Side-chain replacements in a minibinder against a DksA C4-type domain-containing protein

A single phenylalanine stands among the leucines of one helix in the target, a DksA C4-type domain-containing protein from Oceanospirillaceae. The site around it takes in a nearby arginine, a helical stretch that mixes valines with charged side chains, and a tyrosine-bearing segment that runs into a loop.

Target sequence: MTTNEHNELRELIELRIEFLQALINENIQSAGQIQPEQGWPLSPKEERQSVEEKVIETAQLEILELTQSLVWLETDQAGRCEQCGSPIDMYKLKSAPANRCCESCIEQKCIELACTEQTGEQ

Starting sequence of the 85-residue helical minibinder: SSFLDTLAEELIDAVIKAKSSEEKLEAVKNVLRKSWEEIKNKSPTEIFMALIREVESRGLPVEIGREIMYLIFLLEFEERKEARQ

This is the structural model for those sequences.
């Protein structure tokens, strides 16, 4: 990973975190108000508020993952898969900056999860 | 709105068809270019909410919506860099 690529990825991650924090702050007032009455279908307003809760939840998880990626960028393993140490394609990092694993290790993890779900042994 | 819902449908369809990160980025760019005059007036929050609404409606993983937002931000980041040069 070049110094320019490292700096660009850091800037991209920081911009994403800023966006996600603003998105959470913008939506947090609405999200805590959805509690559907027993057994009744959600109204269109309540369905929109339910989507807002999902957005906040997803954004919070993403911030945690991106923060881990910022820490990873400060190590000598920046740009290398955490599982096998192989270089990760810069386009893949920029398009999914919360990811710190190469395609092979991601694929292996998906296979393991699928096997566990199929067997029901969790 | 119906525009944001249609935009979300187009973005998701384009990303699902793409076979590589480079193809996904180009596909997103083409969808955004097609309707840029209306998109430039929309907040990123509105776009993300429409994406989450559409992935939920289709029973798709929310990560697809996150990926599309990453691609949109990457395109904006690259355009800002080119404008400064």
């Amino acid at each position: 990973m070049t110094t320019n690529e490292h700096n660009e990825l850091r800037e991209l991650i920081e911009l994403r975190i800023e966006f996600l924090q603003a998105l959470i702050n913008e939506n947090i007032q609405s999200a805590g108000q959805i509690q559907p009455e027993q057994g009744w279908p959600l109204s269109p307003k309540e369905e929109r508020q339910s989507v807002e809760e999902k957005v906040i939840e997803t954004a919070q998880l993403e911030i945690l993952e991106l923060t881990q990626s910022l820490v990873w960028l400060e190590t000598d393993q920046a740009g290398r898969c955490e599982q096998c140490g192989s270089p990760i394609d810069m386009y893949k990092l920029k398009s999914a900056p919360a990811n710190r694993c190469c395609e092979s290790c991601i694929e292996q993890k998906c296979i393991e999860l699928a096997c566990t779900e199929q067997t029901g042994e969790q | 709105s119906s525009f944001l819902d249609t935009l979300a449908e187009e973005l998701i369809d384009a990303v699902i068809k793409a076979k590589s990160s480079e193809e996904k980025l180009e596909a997103v760019k083409n969808v955004l270019r097609k309707s840029w005059e209306e998109i430039k007036n929309k907040s990123p929050t509105e776009i993300f909410m429409a994406l989450i609404r559409e992935v939920e409606s289709r029973g798709l993983p929310v990560e697809i919506g996150r990926e599309i937002m990453y691609l949109i931000f990457l395109l904006e980041f690259e355009e800002r860099k080119e404008a400064r040069q």

All structures and effects on binding described here are computed by a structure prediction model, and none is measured in a laboratory.

At the outset, binder helix 3 lies against that phenylalanine, target F19, and against target L23, V51 and V55. Binder helix 4 runs past target E62, R16, L12 and K94, while helix 2 meets target Y91. Each variant makes one or two replacements in the best binder so far, called the template, which is initially the starting design.

1. V62P changes a helix 4 valine that only grazes target K54 and T58. For the binder carrying it, predicted association with the target is disfavored relative to the template. The model cannot place this variant with confidence, so its contacts are unknown. Proline lacks the backbone NH used in helical hydrogen bonding and probably disturbs helix 4.

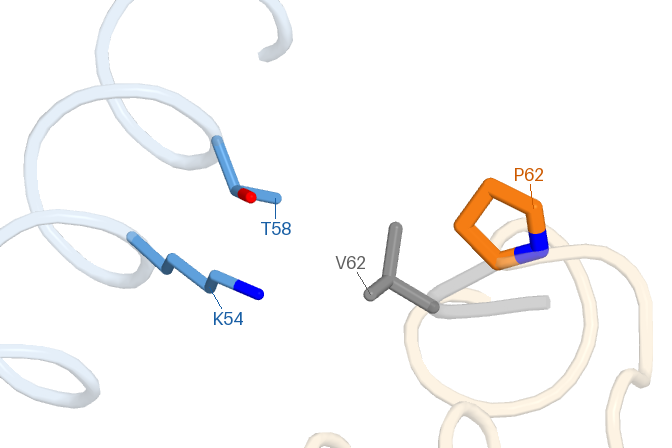
V62P is shown near target K54 and T58, with the old side chain gray, the new one orange and target residues blue. Dashes in these pictures mark polar contacts in a single prediction; the description keeps to bonds found in a majority of the models.

2. S21E changes a helix 2 serine resting on target Y91, and I52W enlarges a helix 3 isoleucine seated against target V51, K54 and V55. Against the template, the pair likely loses on predicted binding. No dependable bound arrangement emerges. Tryptophan may be too bulky for the isoleucine's place, although the two effects cannot be separated.

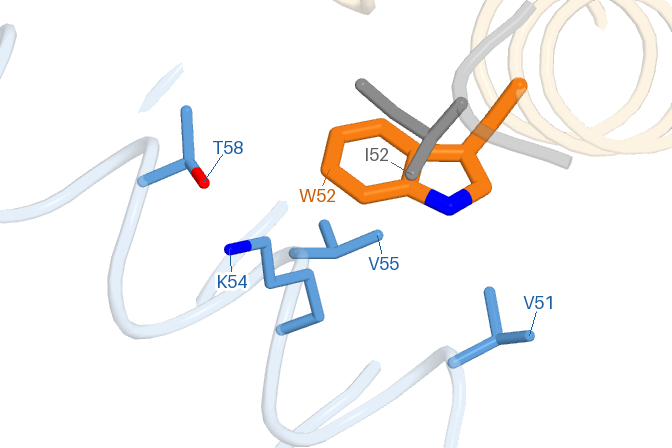
I52W is shown with target V51, K54, V55 and T58.

3. L74R puts a positive charge on helix 4, where leucine lies against target K94. It leaves the modelled hold on the target looser than the template's, and the binder's position becomes uncertain. A plausible cause is that arginine gives up a nonpolar contact while bringing like charge toward target K94 and R16.

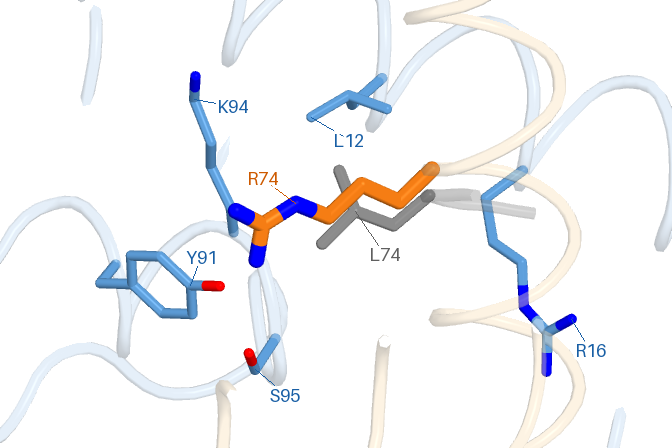
L74R is shown among target L12, R16, Y91, K94 and S95.

4. P44W replaces a helix 3 proline touching target F19, and K81Y replaces a helix 4 lysine that forms a salt bridge with target E8. Association is predicted to be less favorable than for the template. The complex is too uncertain to read contacts from. Tyrosine cannot keep the salt bridge, which may matter, but the bulky tryptophan could also contribute.

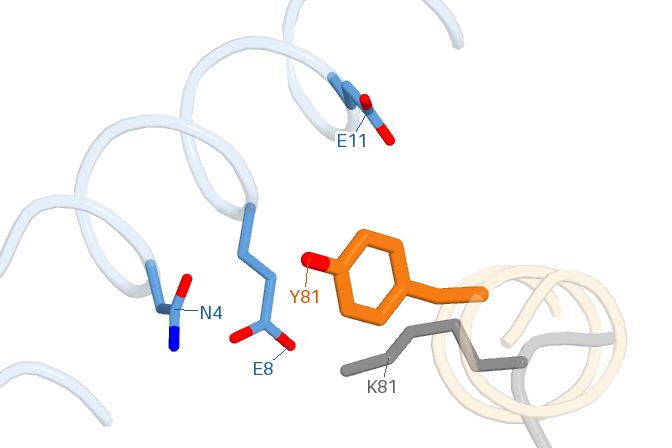
K81Y is shown near target N4, E8 and E11.

5. L71I moves the branch point of a helix 4 side chain that just brushes target R16 and S95. Against the template, it likely ties on computed binding, and it is not kept. I71 has no consistent target partner. Elsewhere, binder E56 meets target K54 and binder R66 leaves target T58. Position 71 seems peripheral enough to accept a similar side chain.

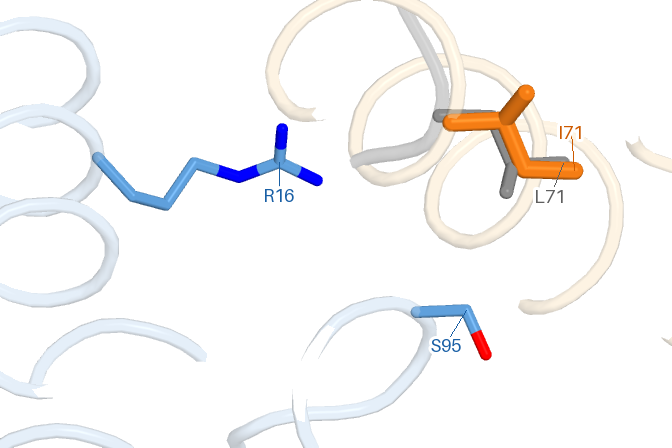
L71I is shown beside target R16 and S95.

6. S21K lengthens the serine next to target Y91, while K81A removes the lysine paired with target E8. Together they leave the predicted hold looser than the template's. The model settles on no reliable placement. Losing the salt bridge is one possible cause, as in variant 4, and adding positive charge near target K92 is another.

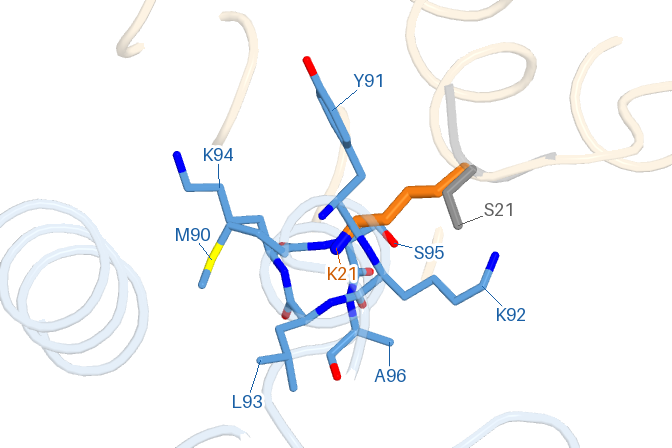
S21K is shown near target Y91, K92 and K94, with the variant laid onto the template's pose.

7. S21D places a short acid where serine meets target Y91, and P44F places an aromatic ring where proline meets target F19. Predicted association is on par with the template, which stays unchanged. D21 touches target Y91 and K92, making a backbone hydrogen bond with the first and a salt bridge with the second. F44 remains on target F19. Binder E56 gains target K54, but binder F77 loses target L15. An added salt bridge need not bring a net benefit.

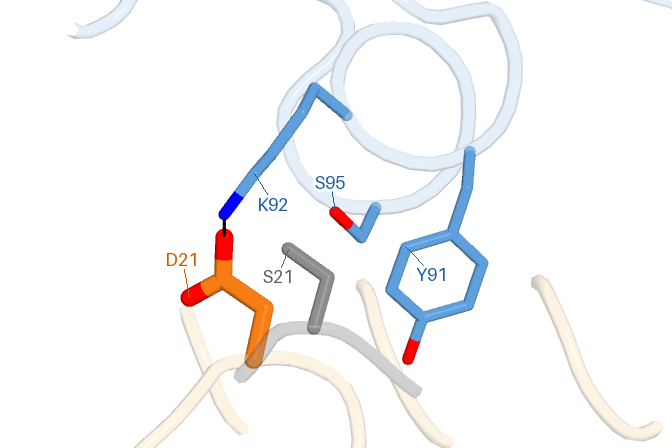
S21D is shown with target Y91, K92 and S95.

8. E22A trims a helix 2 glutamate lying on target Y91, and L71F enlarges the leucine that skims target R16 and S95. The combination is expected to lose to the template on binding. It yields no trustworthy docking geometry. Either reduced contact with the tyrosine or crowding by the new ring could be responsible.

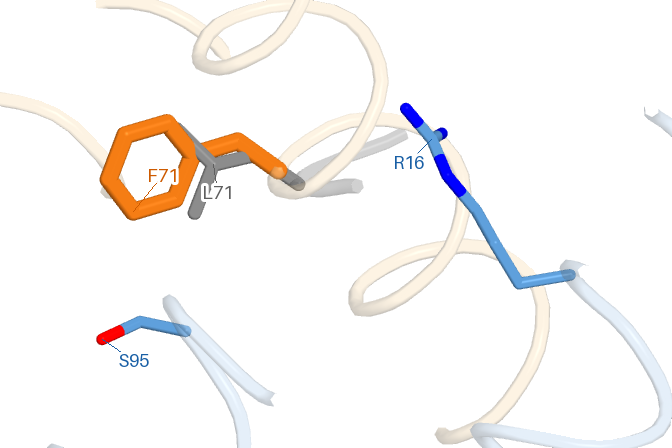
L71F is shown beside target R16 and S95.

9. E22N alters the same glutamate by target Y91, and F73T replaces a helix 4 ring that covers target R16 and F19. The computed hold is looser than the template's, and the bound position is poorly defined. Threonine is much smaller than phenylalanine and less suited to a helix, so F73T is a reasonable suspect, though E22N may share the blame.

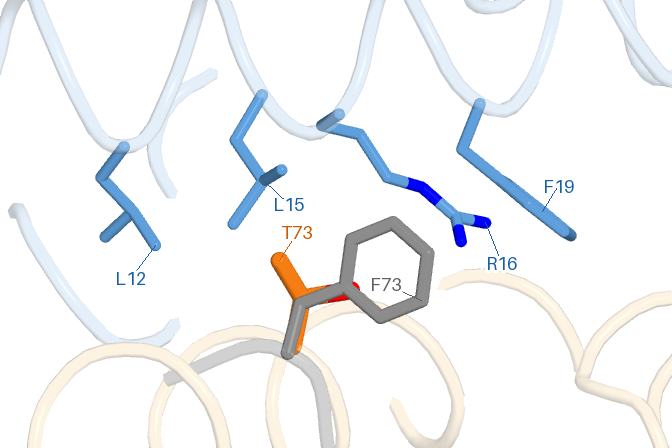
F73T is shown facing target L12, L15, R16 and F19.

10. R66Q neutralizes a helix 4 arginine that contacts target T58 and E62 and forms salt bridges with target E62 and E65. Modelled association matches that of the template, so arginine stays. Q66 retains only target T58, while binder E56 picks up target K54. The salt bridges appear to add little in this template, perhaps because water competes well for those charges.

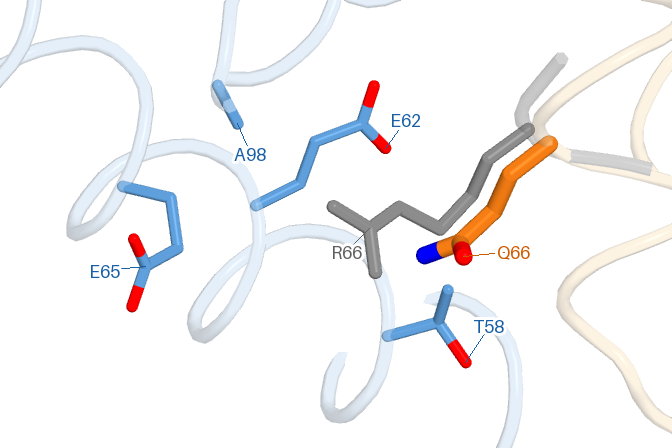
R66Q is shown with target T58, E62, E65 and A98.

11. Y70S shrinks a helix 4 tyrosine that presses against target R16, E62 and P97, with a hydrogen bond to E62 and a backbone hydrogen bond to R16. Against the template, it likely wins on predicted binding by a wide margin, and this variant becomes the template. S70 makes only glancing contact with target R16, E62, S95 and P97. Binder R66 gains a hydrogen bond to target T58, and binder E56 reaches target K54. The local contacts do not explain so large a gain. Possibly the ring, for all its interactions, keeps the helix from seating comfortably.

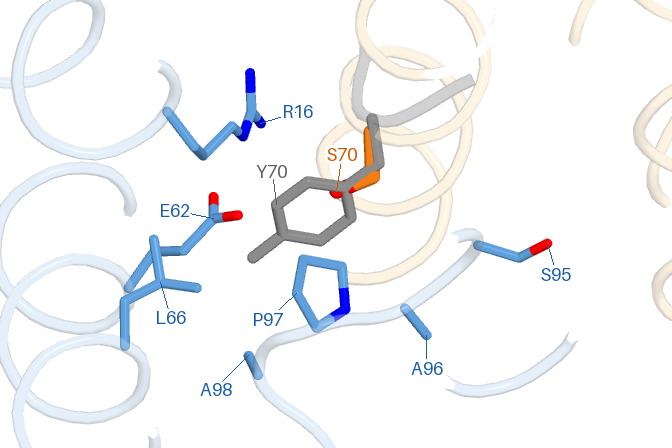
Y70S is shown among target R16, E62, S95 and P97.

12. L71H and L74V alter two helix 4 leucines. In the new template, the first touches target S95 and the second spans target L12, K94 and S95. The pair leaves the expected hold looser. H71 scarcely reaches target Y91 and S95, V74 keeps only target K94, and binder R66 loses its hydrogen bond to target T58. Thinner nonpolar packing at either position may account for the decline.

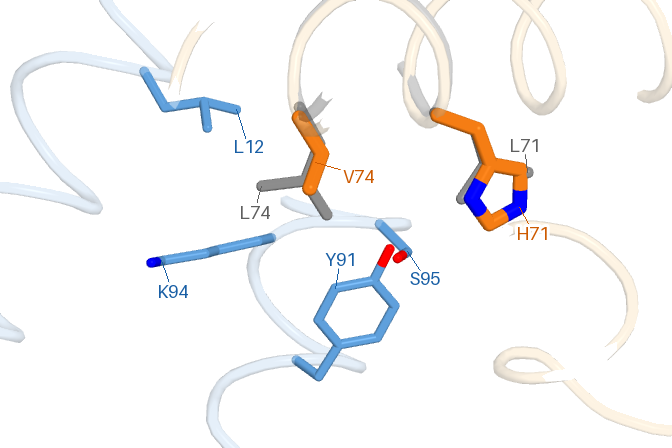
L71H and L74V are shown with target L12, Y91, K94 and S95.

13. S21A changes the serine, now against target K92. R66Y replaces the arginine, which here touches target E62, hydrogen-bonds to target T58, pairs with target E65 and has a backbone hydrogen bond to target R16. Predicted association is strongly disfavored relative to the template. A21 meets target Y91. Y66 keeps the backbone bond, lies against target L20 and T58 and hydrogen-bonds to the backbone of target A59. On binder helix 3, T45 gains target E26 and M49 gains target V55, but F48 loses target V55 and T58, and I52 loses target K54. The ring may be displacing helix 3, although S21A cannot be excluded as a cause.

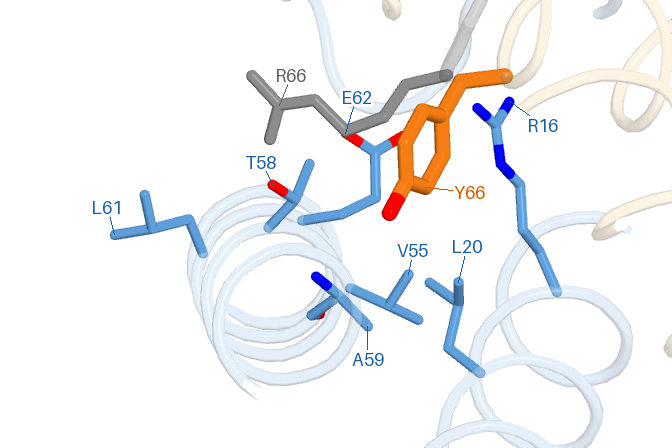
R66Y is shown among target R16, L20, T58, A59 and E62.

14. L74I exchanges the leucine spanning target L12, K94 and S95 for its isomer. Against the template, it likely loses on modelled binding. I74 keeps target K94 and S95 but no longer reaches target L12. Binder K81 also moves away from the like charge of target K94, which is evidently no compensation. Since size and nonpolar character are preserved, leucine's shape is probably what matters.

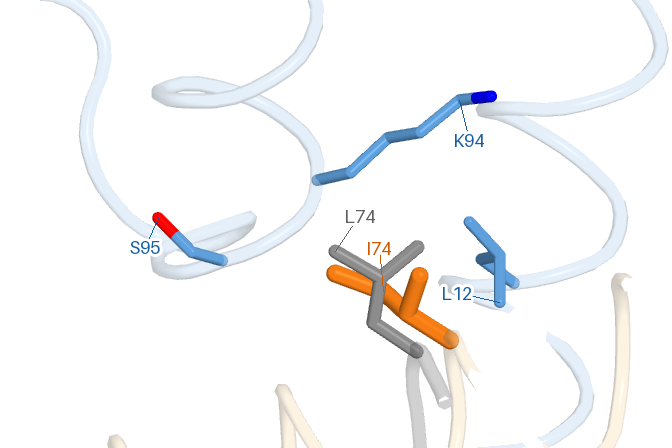
L74I is shown with target L12, K94 and S95.

15. I52K puts a charge where isoleucine rests on target K54 and V55, and V62I enlarges a valine that now touches target K54. They leave the predicted hold far looser than the template's. No credible complex is obtained. A lysine facing another lysine and a valine is a likely mismatch, but V62I is not tested alone.

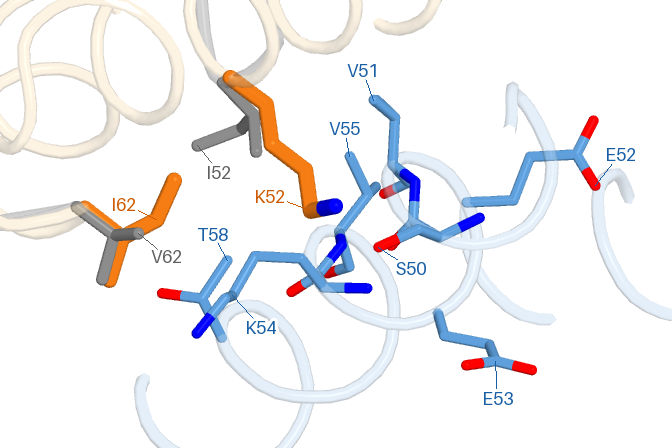
I52K and V62I are shown near target V51, K54, V55 and T58, with the variant superimposed on the template's pose.

16. R66F replaces the arginine engaged with target R16, T58, E62 and E65, and F77M replaces a helix 4 ring lying across target E8, E11, L12 and L15. Computed association is disfavored relative to the template. F66 contacts target L20, L23, V55, T58 and A59, whereas M77 retains only target E11. Binder E56 gains target V51, but binder T45, F48 and I52 lose target L23, T58 and K54, respectively. As in variant 13, a ring at 66 may compete with helix 3, and the reduced coverage at 77 may also be costly.

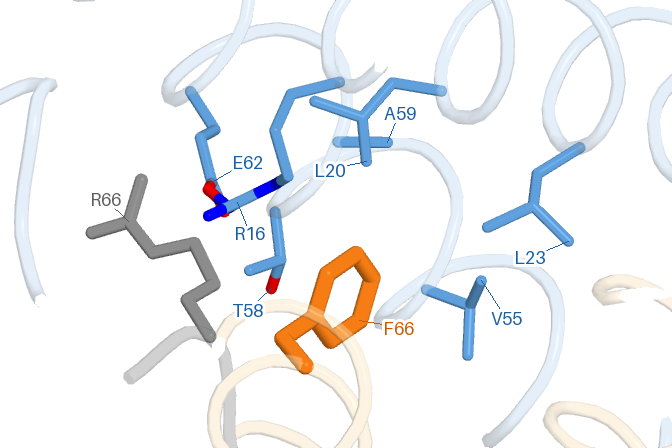
R66F is shown among target L20, L23, V55, T58 and A59.

17. T45S removes a methyl group from a helix 3 threonine touching target L23, and M69F replaces a helix 4 methionine lying on target F19. The pair likely beats the template on predicted binding, and both replacements are carried forward. S45 hydrogen-bonds to target E26, and F69 sets its ring against target F19. Binder M49 gains target N27 and V55, and binder S21 hydrogen-bonds to target E103, though binder R66 loses its bond to target T58. Aromatic pairing and a small hydrogen-bond donor facing an acid are both plausible contributors.

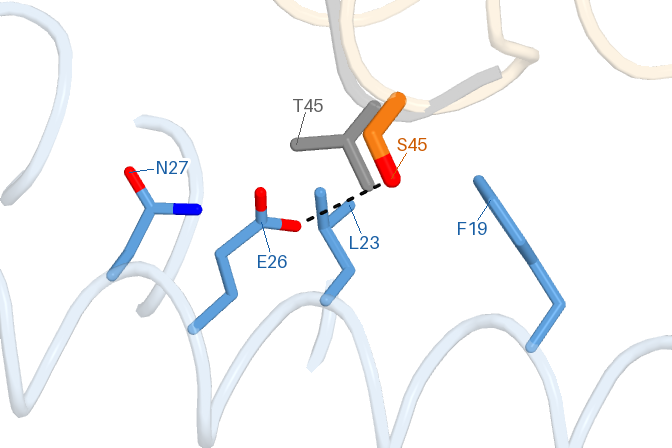
T45S is shown with target F19, L23, E26 and N27.

18. M49V and E56D shorten two helix 3 side chains, a methionine touching target N27 and V55 and a glutamate touching target K54. They leave the modelled hold tighter, and both enter the template. V49 stays on target V55, D56 adds a salt bridge with target K54, and binder F48 gains target F19. Binder S21 loses its bond to target E103, and binder V62 leaves target T58. The shorter acid may align better with the lysine, and the compact valine may help the helix settle, but neither effect is isolated.

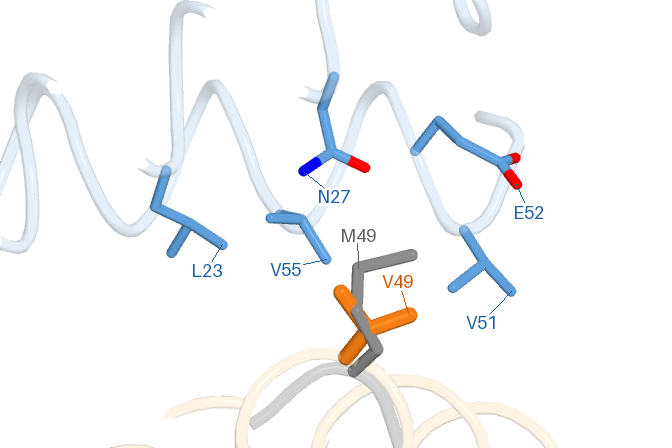
M49V is shown near target L23, N27, V51, E52 and V55.

19. F48L reduces a helix 3 phenylalanine that bridges target F19, L23, V55 and T58. For this binder, predicted association is disfavored relative to the template. L48 manages only a light touch on target L23, and binder R66 loses its contact and salt bridge with target E62. Leucine is apparently too small to span this surface, despite being nonpolar.

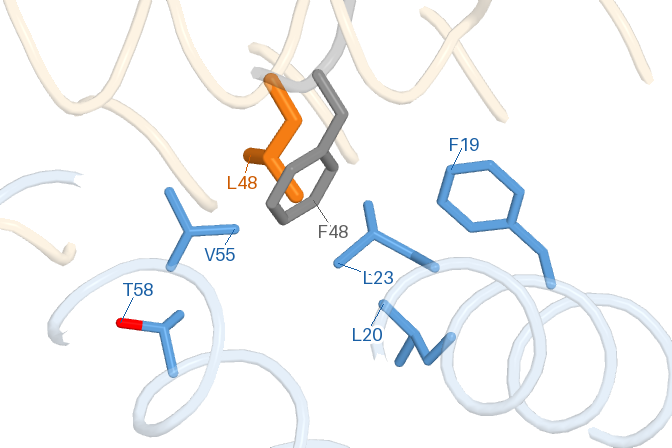
F48L is shown among target F19, L20, L23, V55 and T58.

The best design overall is variant 18, which carries T45S, M49V, E56D, M69F and Y70S. Its predicted binding is far better than that of the starting design, and its interface is modelled with confidence.

Final sequence: SSFLDTLAEELIDAVIKAKSSEEKLEAVKNVLRKSWEEIKNKSPSEIFVALIREVDSRGLPVEIGREIFSLIFLLEFEERKEARQ

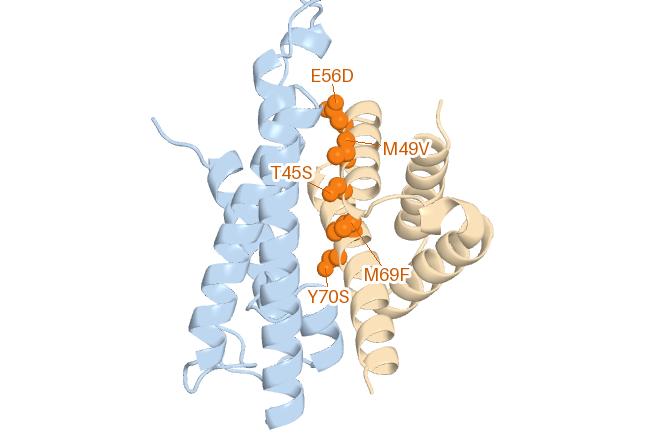
The final complex is shown with the target pale blue, the binder pale orange and the side chains that differ from the start as orange spheres.

For this target, the predictions favor a binder that surrounds target F19 and its neighboring leucines with aromatic rings, here F48, F69, F73 and F77. They also favor well-fitted aliphatic side chains, with V49 and I52 on target V55 and L74 on target K94. The evidence is cleanest for binder F48 and L74, where even conservative single replacements weaken predicted binding.

At binder position 70, the predictions strongly favor serine over tyrosine. In the final complex, this small side chain hydrogen-bonds to target R16 and the backbone of target S95. Around the nonpolar center, the favored design matches S45 with target E26, D56 with target K54, E78 with target K94, K81 with target E8 and R84 with target E11. Binder R66 pairs with target E62 and E65, although glutamine does about as well in the starting design.

The predictions disfavor proline at binder position 62, arginine or beta-branching at 74, and leucine in place of the ring at 48. With less certainty, because the evidence comes from paired replacements, they also argue against rings at 66 or 71, bulk or positive charge at 52, removal of the rings at 73 or 77, and loss of E22 or K81.